Scientist: The surface this binder covers on Cts2N, a type VI secretion system protein from Enterobacteriaceae, is a patch of strands and loops bearing both hydrophobic and polar side chains.

The target is: MDITSVVIDVAQDANDNAPVAVDIVAISDPILIAQIQSLSAEQWFNAKPQFLRDAPNALHIWSLELVPGSHFVSETNPLKGLSADAILLFARYRSEGEHRLRLDETTSLHLLLMTNDIALAPEQGR

The starting minibinder, 66 residues long, is: MEESEEESEEEREEEALRYLLSIREEFKEKGMEEDFERLKRYVKEGFSPSQIKEVYRMFLFRDEQR

Here is the predicted structure of the unmutated complex.
């Protein structure tokens, strides 16, 4: 995992003014990647306990809970340096949608938690 | 030809840019010209007009808290 810094900006009205759970998932097993990369965030969060029970050494998860209107900054990543074949991000919105991003080559993550969905802000050059 | 996808992306980019330009004066009045330049990059990355509106609101809120 190459992510070295994380910035998350949360809209003031995000997720019907409810906290948003965010999982950044580092996956090292190609079978699990195939299963998880097609899940919506809701499906991921519902199945997460089973995935962790069935394959505890193939998944590494950084879990965050973001409140509406907040600005989160971290210069540390607890998953930094882990070897992973895929990096996925899920945001638990109440609204319909996949709410999923793939971050395999990201070094500076700037995530936007908008009213009803997520987006990846452009990385700054250098 | 595969031009239809390119044309759809061009239409979305053009619409988003028009919206962004329509609010340029607000950025100048608030001293947020750096944020305006950042939003132009969002347009180039494919953000829709509705997404640009949301990001603008997020920038406004963040500035008010400073």
């Amino acid at each position: 995992m190459d992510i070295t810094s994380v910035v998350i900006d949360v809209a003031q009205d995000a997720n019907d003014n409810a906290p948003v759970a965010v999982d950044i998932v580092a996956i090292s097993d190609p079978i699990l990647i195939a299963q998880i990369q097609s899940l919506s965030a809701e499906q991921w969060f519902n199945a997460k306990p089973q995935f962790l029970r069935d394959a505890p050494n193939a998944l590494h998860i950084w879990s965050l809970e973001l409140v509406p209107g907040s600005h989160f900054v971290s210069e540390t990543n607890p998953l930094k340096g882990l070897s992973a074949d895929a990096i996925l991000l899920f945001a638990r919105y109440r609204s319909e949608g996949e709410h999923r991003l793939r971050l395999d080559e990201t070094t500076s993550l700037h995530l936007l938690l908008m009213t009803n969905d997520i987006a990846l802000a452009p990385e700054q050059g250098r | 030809m595969e031009e239809s996808e390119e044309e759809s992306e061009e239409e979305r980019e053009e619409e988003a840019l028009r919206y962004l330009l329509s609010i340029r004066e607000e950025f100048k009045e608030k001293g947020m010209e750096e944020d305006f330049e950042r939003l132009k990059r969002y347009v180039k990355e494919g953000f829709s007009p509705s997404q640009i509106k949301e990001v603008y609101r997020m920038f406004l809120f963040r500035d008010e808290q400073r």

How do they meet?

Colleague: The binder presents its second and third helices and the loop between them. These structures and binding effects are all model predictions, so experiments might show something different. Each round is compared with the template, the best design so far.

Scientist: How does the replacement F47M affect the thermodynamic favourability of binding?

Colleague: Predicted favourability falls sharply. Phe47, in the binder's loop, rests against the target's Leu112 and Ala119, whereas the methionine variant has no reliable docked position. Methionine is hydrophobic too, but its flexible chain probably cannot stand in for a flat, rigid ring.

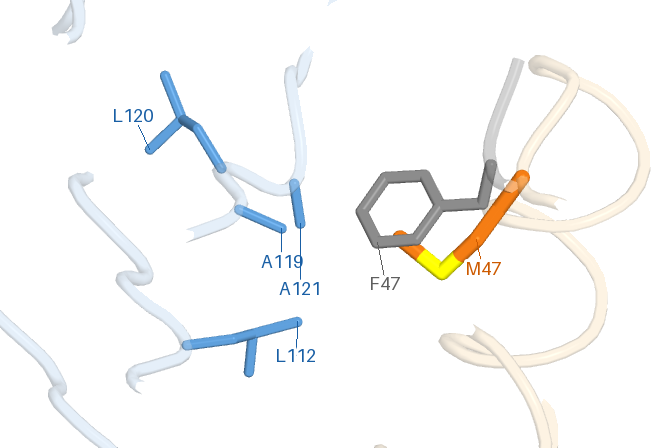
F47M near the target's Leu112, Ala119, Leu120 and Ala121, with the old side chain gray, the new one orange and target residues blue. Only one of the repeated predictions is pictured each time, with dashes for its possible hydrogen bonds; the text follows the consensus of the predictions, so the two can differ.

Scientist: Relative to the template, is F27M a tighter or a looser binder?

Colleague: Neither; predicted affinity is about the same. Position 27, in the binder's first helix, has no lasting contact with the target as either residue, so this exchange leaves the interface alone.

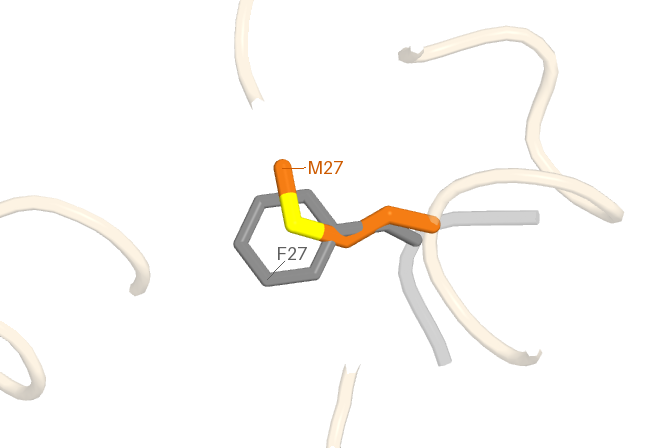
F27M, with no target residue close enough to draw.

Scientist: Y42V with Q51V: good idea or bad idea for binding?

Colleague: Bad idea by the prediction, with a steep drop. The binder's Tyr42, in the second helix, lies against the target's Leu112, Ala121 and Pro122, and its Gln51, in the third, against Met114. With two valines, the binder cannot be placed with confidence. Short, branched side chains may lack the reach and suit helices less well, but the blame cannot be assigned to either one.

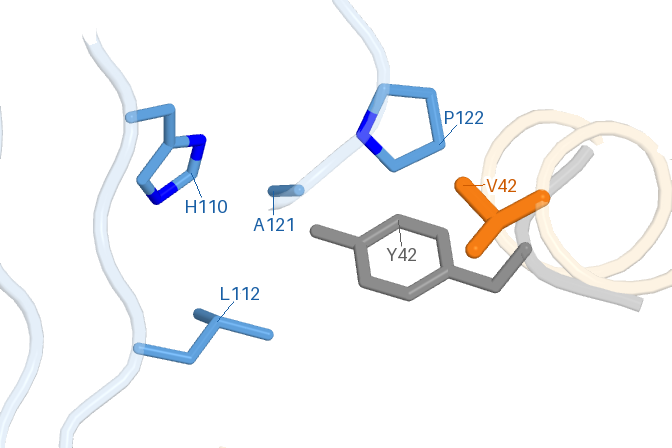
Y42V near the target's His110, Leu112, Ala121 and Pro122, with the variant laid onto the earlier design's pose.

Scientist: With E54D, does the binder become less sticky toward the target?

Colleague: Yes, it is predicted to be less sticky. Glu54, in the binder's third helix, leans on the target's Met114 and hydrogen-bonds to both the side chain and backbone of Thr115. Aspartate retains only the side-chain bond. It has the same charge but is one carbon shorter, so reach seems to matter.

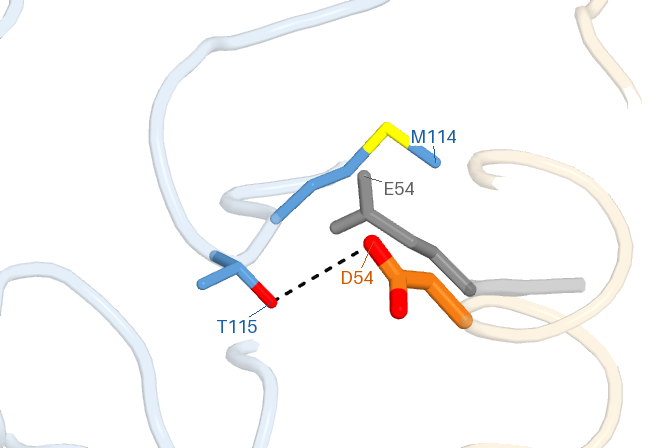
E54D beside the target's Met114 and Thr115.

Scientist: Suppose F47Y were present. Would this be a poorer binder?

Colleague: Yes, a much poorer one in the model. The binder's Phe47 meets the target's Leu112 and Ala119, but with tyrosine no convincing complex emerges. The only addition is a hydroxyl, which may be too bulky or too polar for this hydrophobic spot. An aromatic ring alone appears insufficient.

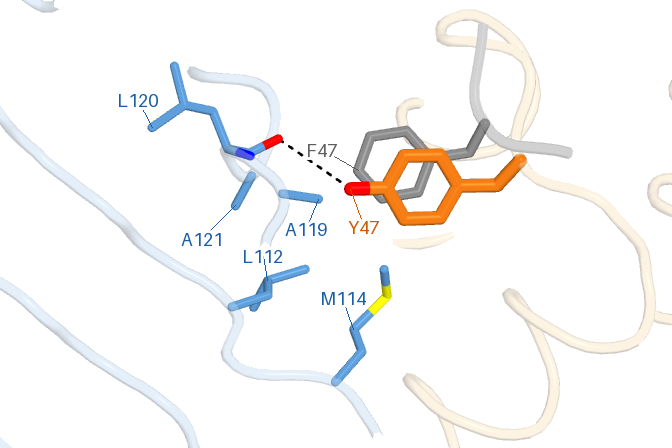
F47Y near the target's Leu112, Met114, Ala119, Leu120 and Ala121.

Scientist: What does R41Y do to the favourability of binding?

Colleague: It is essentially unaffected in the prediction. Arg41, in the binder's second helix, only grazes the target's Pro122 and Gln124. Tyrosine settles against both and against Glu123, hydrogen-bonding to the latter's backbone. The binder's Phe47 also gains contact with Pro122, but its Tyr42 loses Leu112. These changes may cancel, and the template keeps arginine.

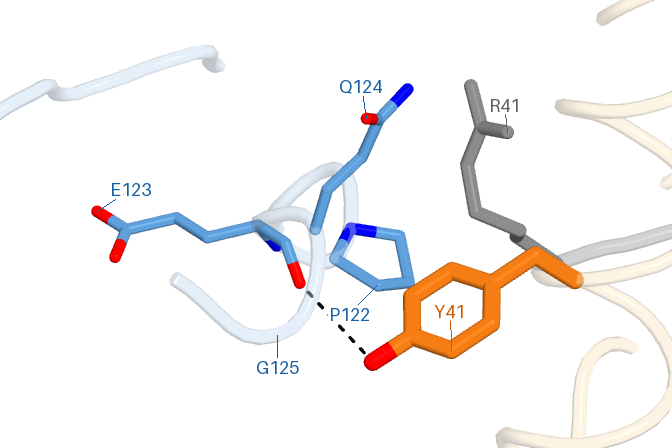
R41Y beside the target's Pro122, Glu123, Gln124 and Gly125.

Scientist: Is the variant with E45H and V55A tighter or looser than the template?

Colleague: Tighter, as modelled, and it becomes the template. In the binder's second helix, His45 sits against the target's Pro122 as glutamate did. In the third, Ala55 only brushes the target's Leu112 and Met114, as valine did. The binder's Phe47 now also reaches the target's Leu120. A ring may suit proline better than a carboxylate does, or the smaller, helix-friendly alanine may let the binder settle, but neither replacement can be credited alone.

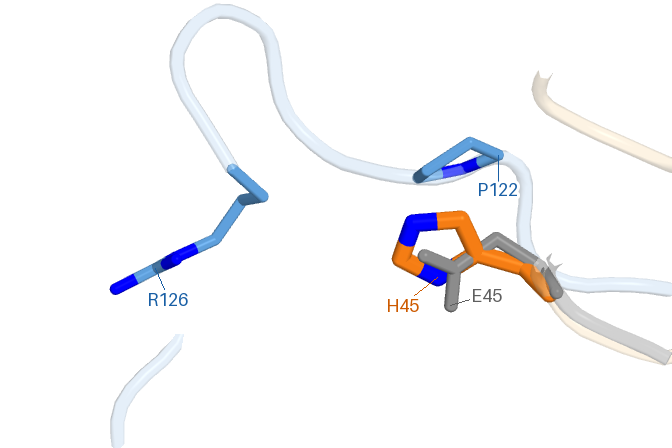
E45H near the target's Pro122 and Arg126.

Scientist: And R38E, good idea or bad?

Colleague: Good idea, as predicted affinity rises, and it joins the template. Arg38, in the binder's second helix, has no stable target contact, while glutamate just skims the target's His110. So faint a contact explains little. Reversing the charge may suit the surroundings of that histidine, but that is a guess.

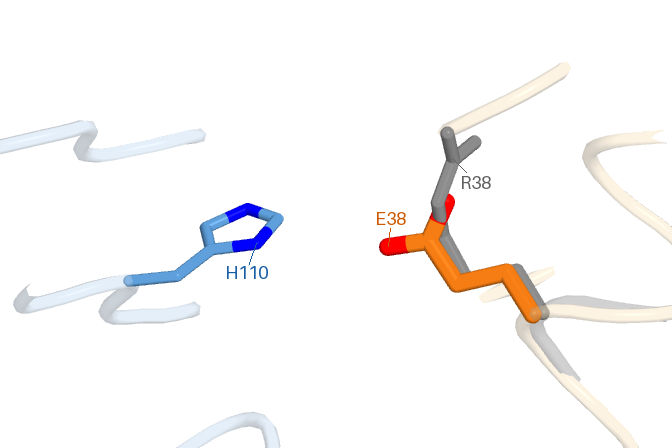
R38E near the target's His110.

Scientist: Does E54P make the binder less sticky?

Colleague: Yes, far less sticky in the prediction. The binder's Glu54 engages the target's Met114 and Thr115, while the proline variant finds no dependable pose. Proline has no carboxylate for those hydrogen bonds and no backbone amide hydrogen, so it probably also distorts the third helix.

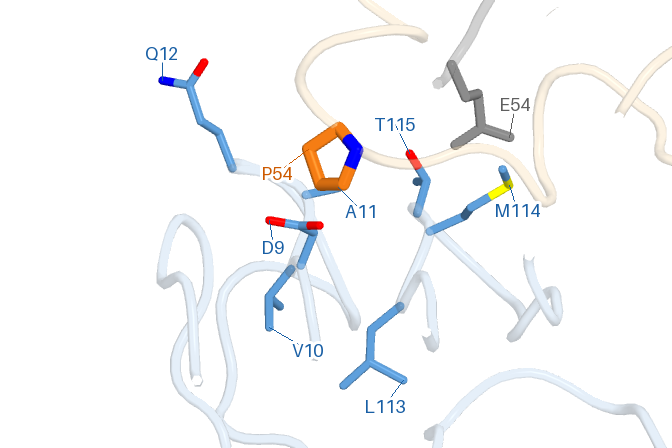
E54P near the target's Asp9 to Gln12 and Leu113 to Thr115, with the variant laid onto the earlier design's pose.

Scientist: Suppose R41S and E54S were both present. Would binding be poorer?

Colleague: Yes, it is expected to be much poorer. The binder's Ser41 grazes only Pro122 on the target, where arginine also grazed Gln124. Its Ser54 hardly reaches the target's Met114 and Thr115, giving up glutamate's packing and hydrogen bonds, and its Phe47 loses Leu120. Position 54 is the likelier cause, given the earlier rounds, though Ser41 may contribute.

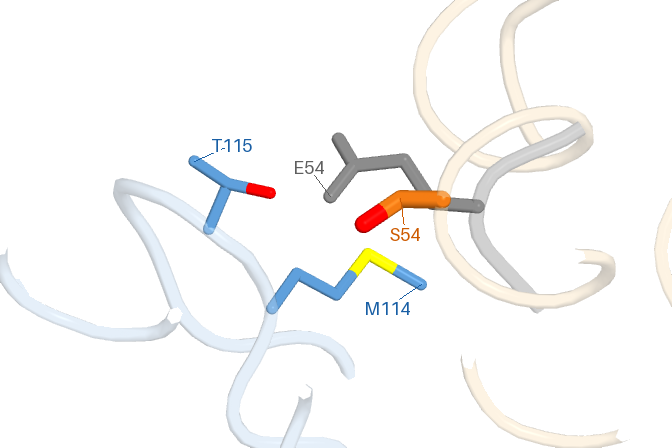
E54S beside the target's Met114 and Thr115.

Scientist: How is the favourability of binding affected by E54V?

Colleague: It goes down in the model. Like glutamate, the binder's Val54 contacts the target's Met114, but it cannot form the hydrogen bonds to Thr115. Together with the aspartate result, this suggests that the position needs both a long stem for packing and a polar tip.

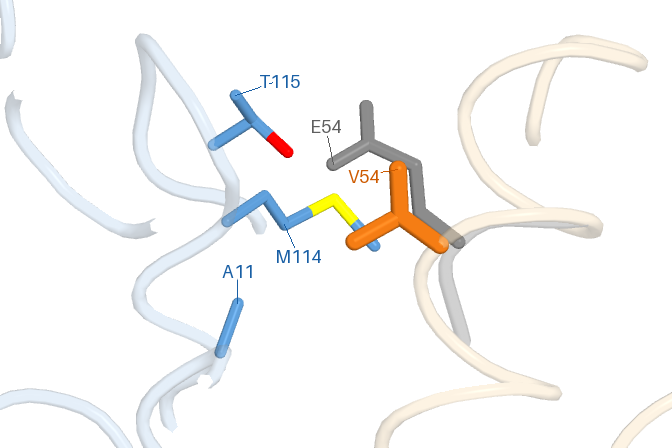
E54V near the target's Ala11, Met114 and Thr115.

Scientist: Does F61H bind more tightly or more loosely than the template?

Colleague: Neither; computed affinity roughly matches. Phe61, in the binder's third helix, lies against the target's Gln12 and Gly69. Histidine loses Gly69 but stays against Gln12 and hydrogen-bonds to it. A polar bond may make up for the lost packing. The template keeps phenylalanine.

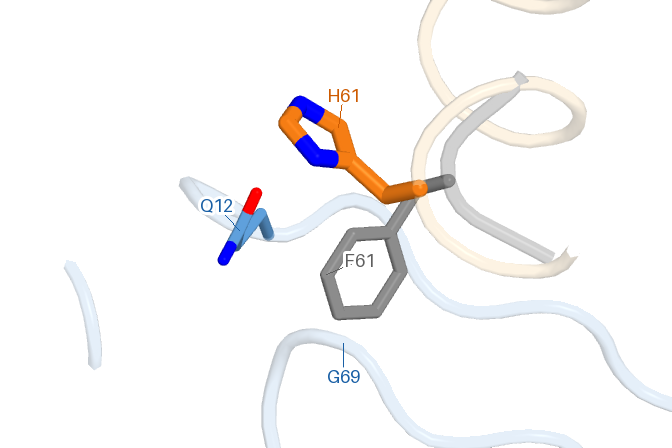
F61H beside the target's Gln12 and Gly69.

Scientist: Is F47I a good idea for binding?

Colleague: No, predicted binding drops steeply. In this template, the binder's Phe47 nestles among the target's Leu112, Met114, Ala119 and Leu120. With isoleucine, the docking becomes uncertain. Since methionine and tyrosine also fare badly, the site seems to need phenylalanine's particular shape and nonpolar edge.

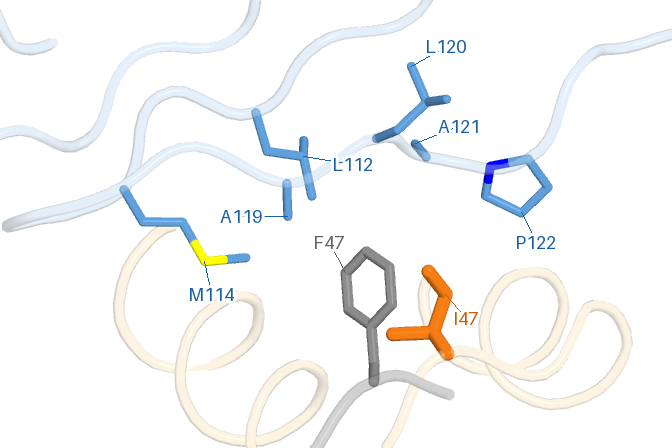
F47I near the target's Leu112, Met114 and Ala119 to Pro122.

Scientist: With Y42K and E54D together, is the binder less sticky?

Colleague: Yes, much less, according to the model. The binder's Tyr42 normally covers the target's Leu112, Ala121 and Pro122, and its Glu54 holds Met114 and Thr115, but this variant has no trustworthy pose. E54D alone carries a smaller predicted penalty on an earlier template, so lysine probably adds to the damage, perhaps by putting a charge on a hydrophobic patch.

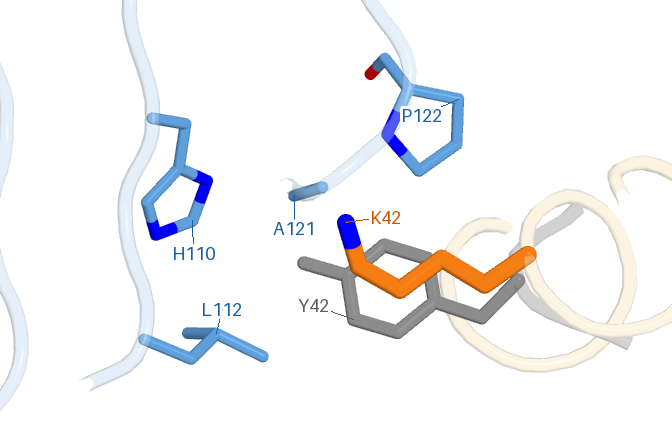
Y42K near the target's His110, Leu112, Ala121 and Pro122, with the variant laid onto the earlier design's pose.

Scientist: Suppose we had M58I. Would that be a poorer binder?

Colleague: No, it is predicted to be a better one, and it becomes the template. Met58, in the binder's third helix, spreads over the target's Asp9, Val10, Ala11, Leu112 and Met114. Isoleucine keeps only Asp9 and Ala11, while the binder's Arg41 gains a hydrogen bond to the backbone of the target's Pro122. The contacts do not readily explain the improvement. Perhaps a compact, less flexible side chain costs less to fix in place.

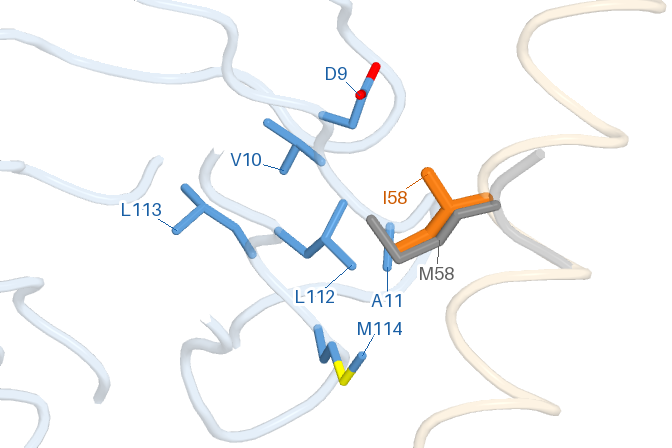
M58I near the target's Asp9 to Ala11 and Leu112 to Met114.

Scientist: How does E7L affect the favourability of binding?

Colleague: The prediction hardly moves, so the template stands. Position 7, in the binder's first helix, is away from the target with either side chain. The binder's Arg41 loses its bond to the target's Pro122 backbone, which suggests that this bond contributes little.

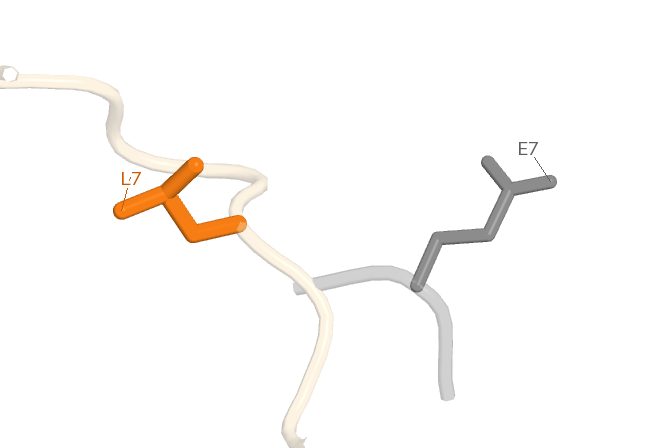
E7L, with the old binder laid onto the new pose and no target residue close enough to draw.

Scientist: On the present template, is F27M tighter or looser?

Colleague: Again neither, as modelled, and it is not kept. The binder's position 27 still makes no lasting target contact. Elsewhere, its Glu38 gains a hydrogen bond to the target's His110 and its Arg41 loses the one to Pro122. These may simply be marginal bonds that come and go.

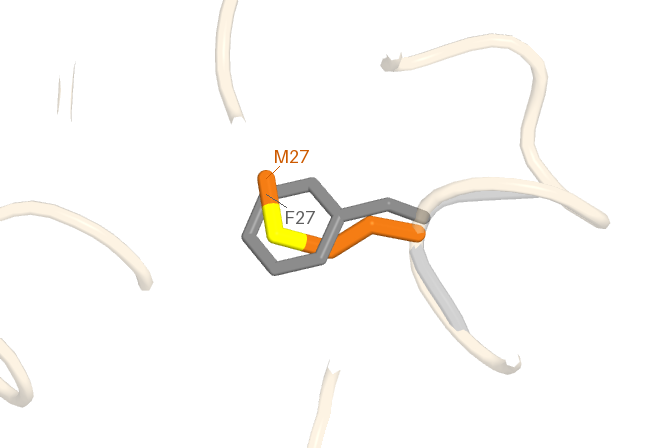
F27M, with no target residue near enough to be shown.

Scientist: Q51E with R66Q: good idea or bad?

Colleague: Neither, really. Predicted binding holds steady and the template is unchanged. The binder's Glu51 rests on the target's Met114 just as glutamine does, plausibly because the two have nearly the same shape. Position 66, at the binder's tail, stays clear of the target as either residue. The binder's Tyr42 slips off Leu112 with no evident cost.

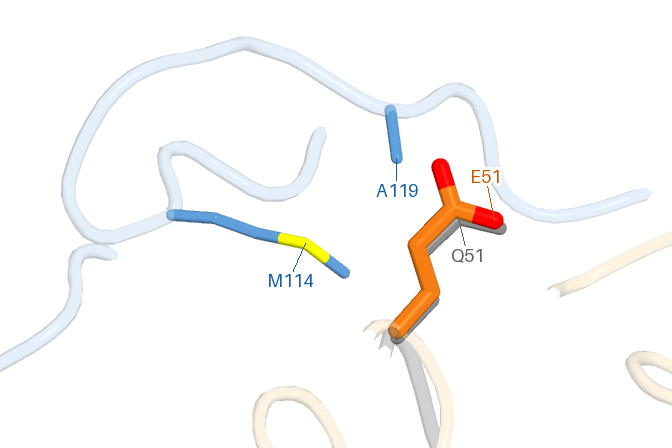
Q51E near the target's Met114 and Ala119.

Scientist: Does E6G leave the binder less sticky?

Colleague: No, about equally sticky in the prediction, and it is not carried forward. Neither glutamate nor glycine at the binder's position 6 holds on to the target. Glycine tends to loosen helices, but any such effect near the start of the first helix seems not to reach the interface.

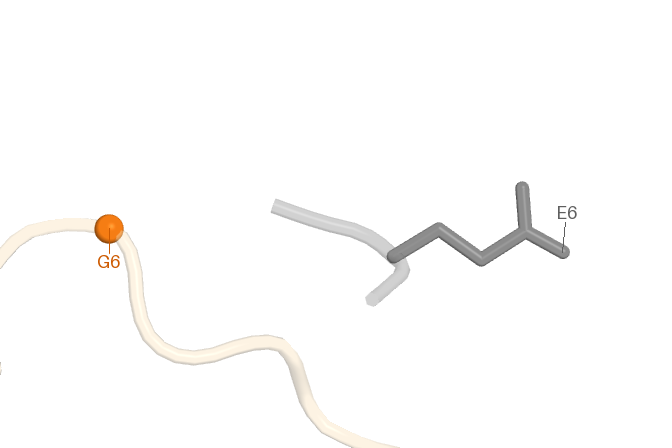
E6G, with the old binder laid onto the new pose and no target residue close enough to draw.

Scientist: Which design comes out best overall?

Colleague: The one carrying R38E, E45H, V55A and M58I. It is predicted to bind far better than the starting design, with a confidently modelled interface.

Its sequence is: MEESEEESEEEREEEALRYLLSIREEFKEKGMEEDFEELKRYVKHGFSPSQIKEAYRIFLFRDEQR

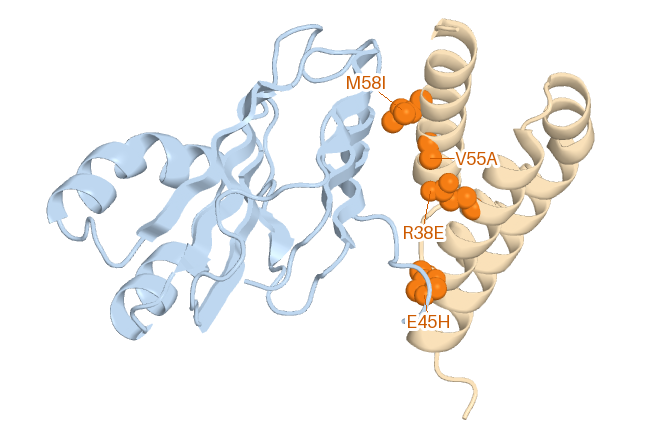
The whole final complex, with the target pale blue, the binder pale orange and side chains that differ from the start shown as orange spheres.

Scientist: So what does this target want from a binder?

Colleague: The predictions favor, above all, phenylalanine at binder position 47, against the target's Leu112, Ala119 and Leu120, and glutamate at 54, spanning Met114 and Thr115. Tyr42 also looks worth keeping over the target's Leu112, Ala121 and Pro122, though it is only ever replaced alongside another residue.

They also favor compact isoleucine at binder position 58, glutamate at 38, and His45 paired with Ala55. The binder's Arg57 and Arg62 form salt bridges to the target's Asp13 and Asp9, but their importance is untested. There is latitude for tyrosine at binder position 41, glutamate at 51 and histidine at 61, and the first-helix replacements make little predicted difference.

The predictions argue against methionine, isoleucine or tyrosine at 47, against shorter side chains or proline at 54, and probably against trading the ring at 42 for something small or charged. They also caution against choosing a side chain merely because it touches more of the target.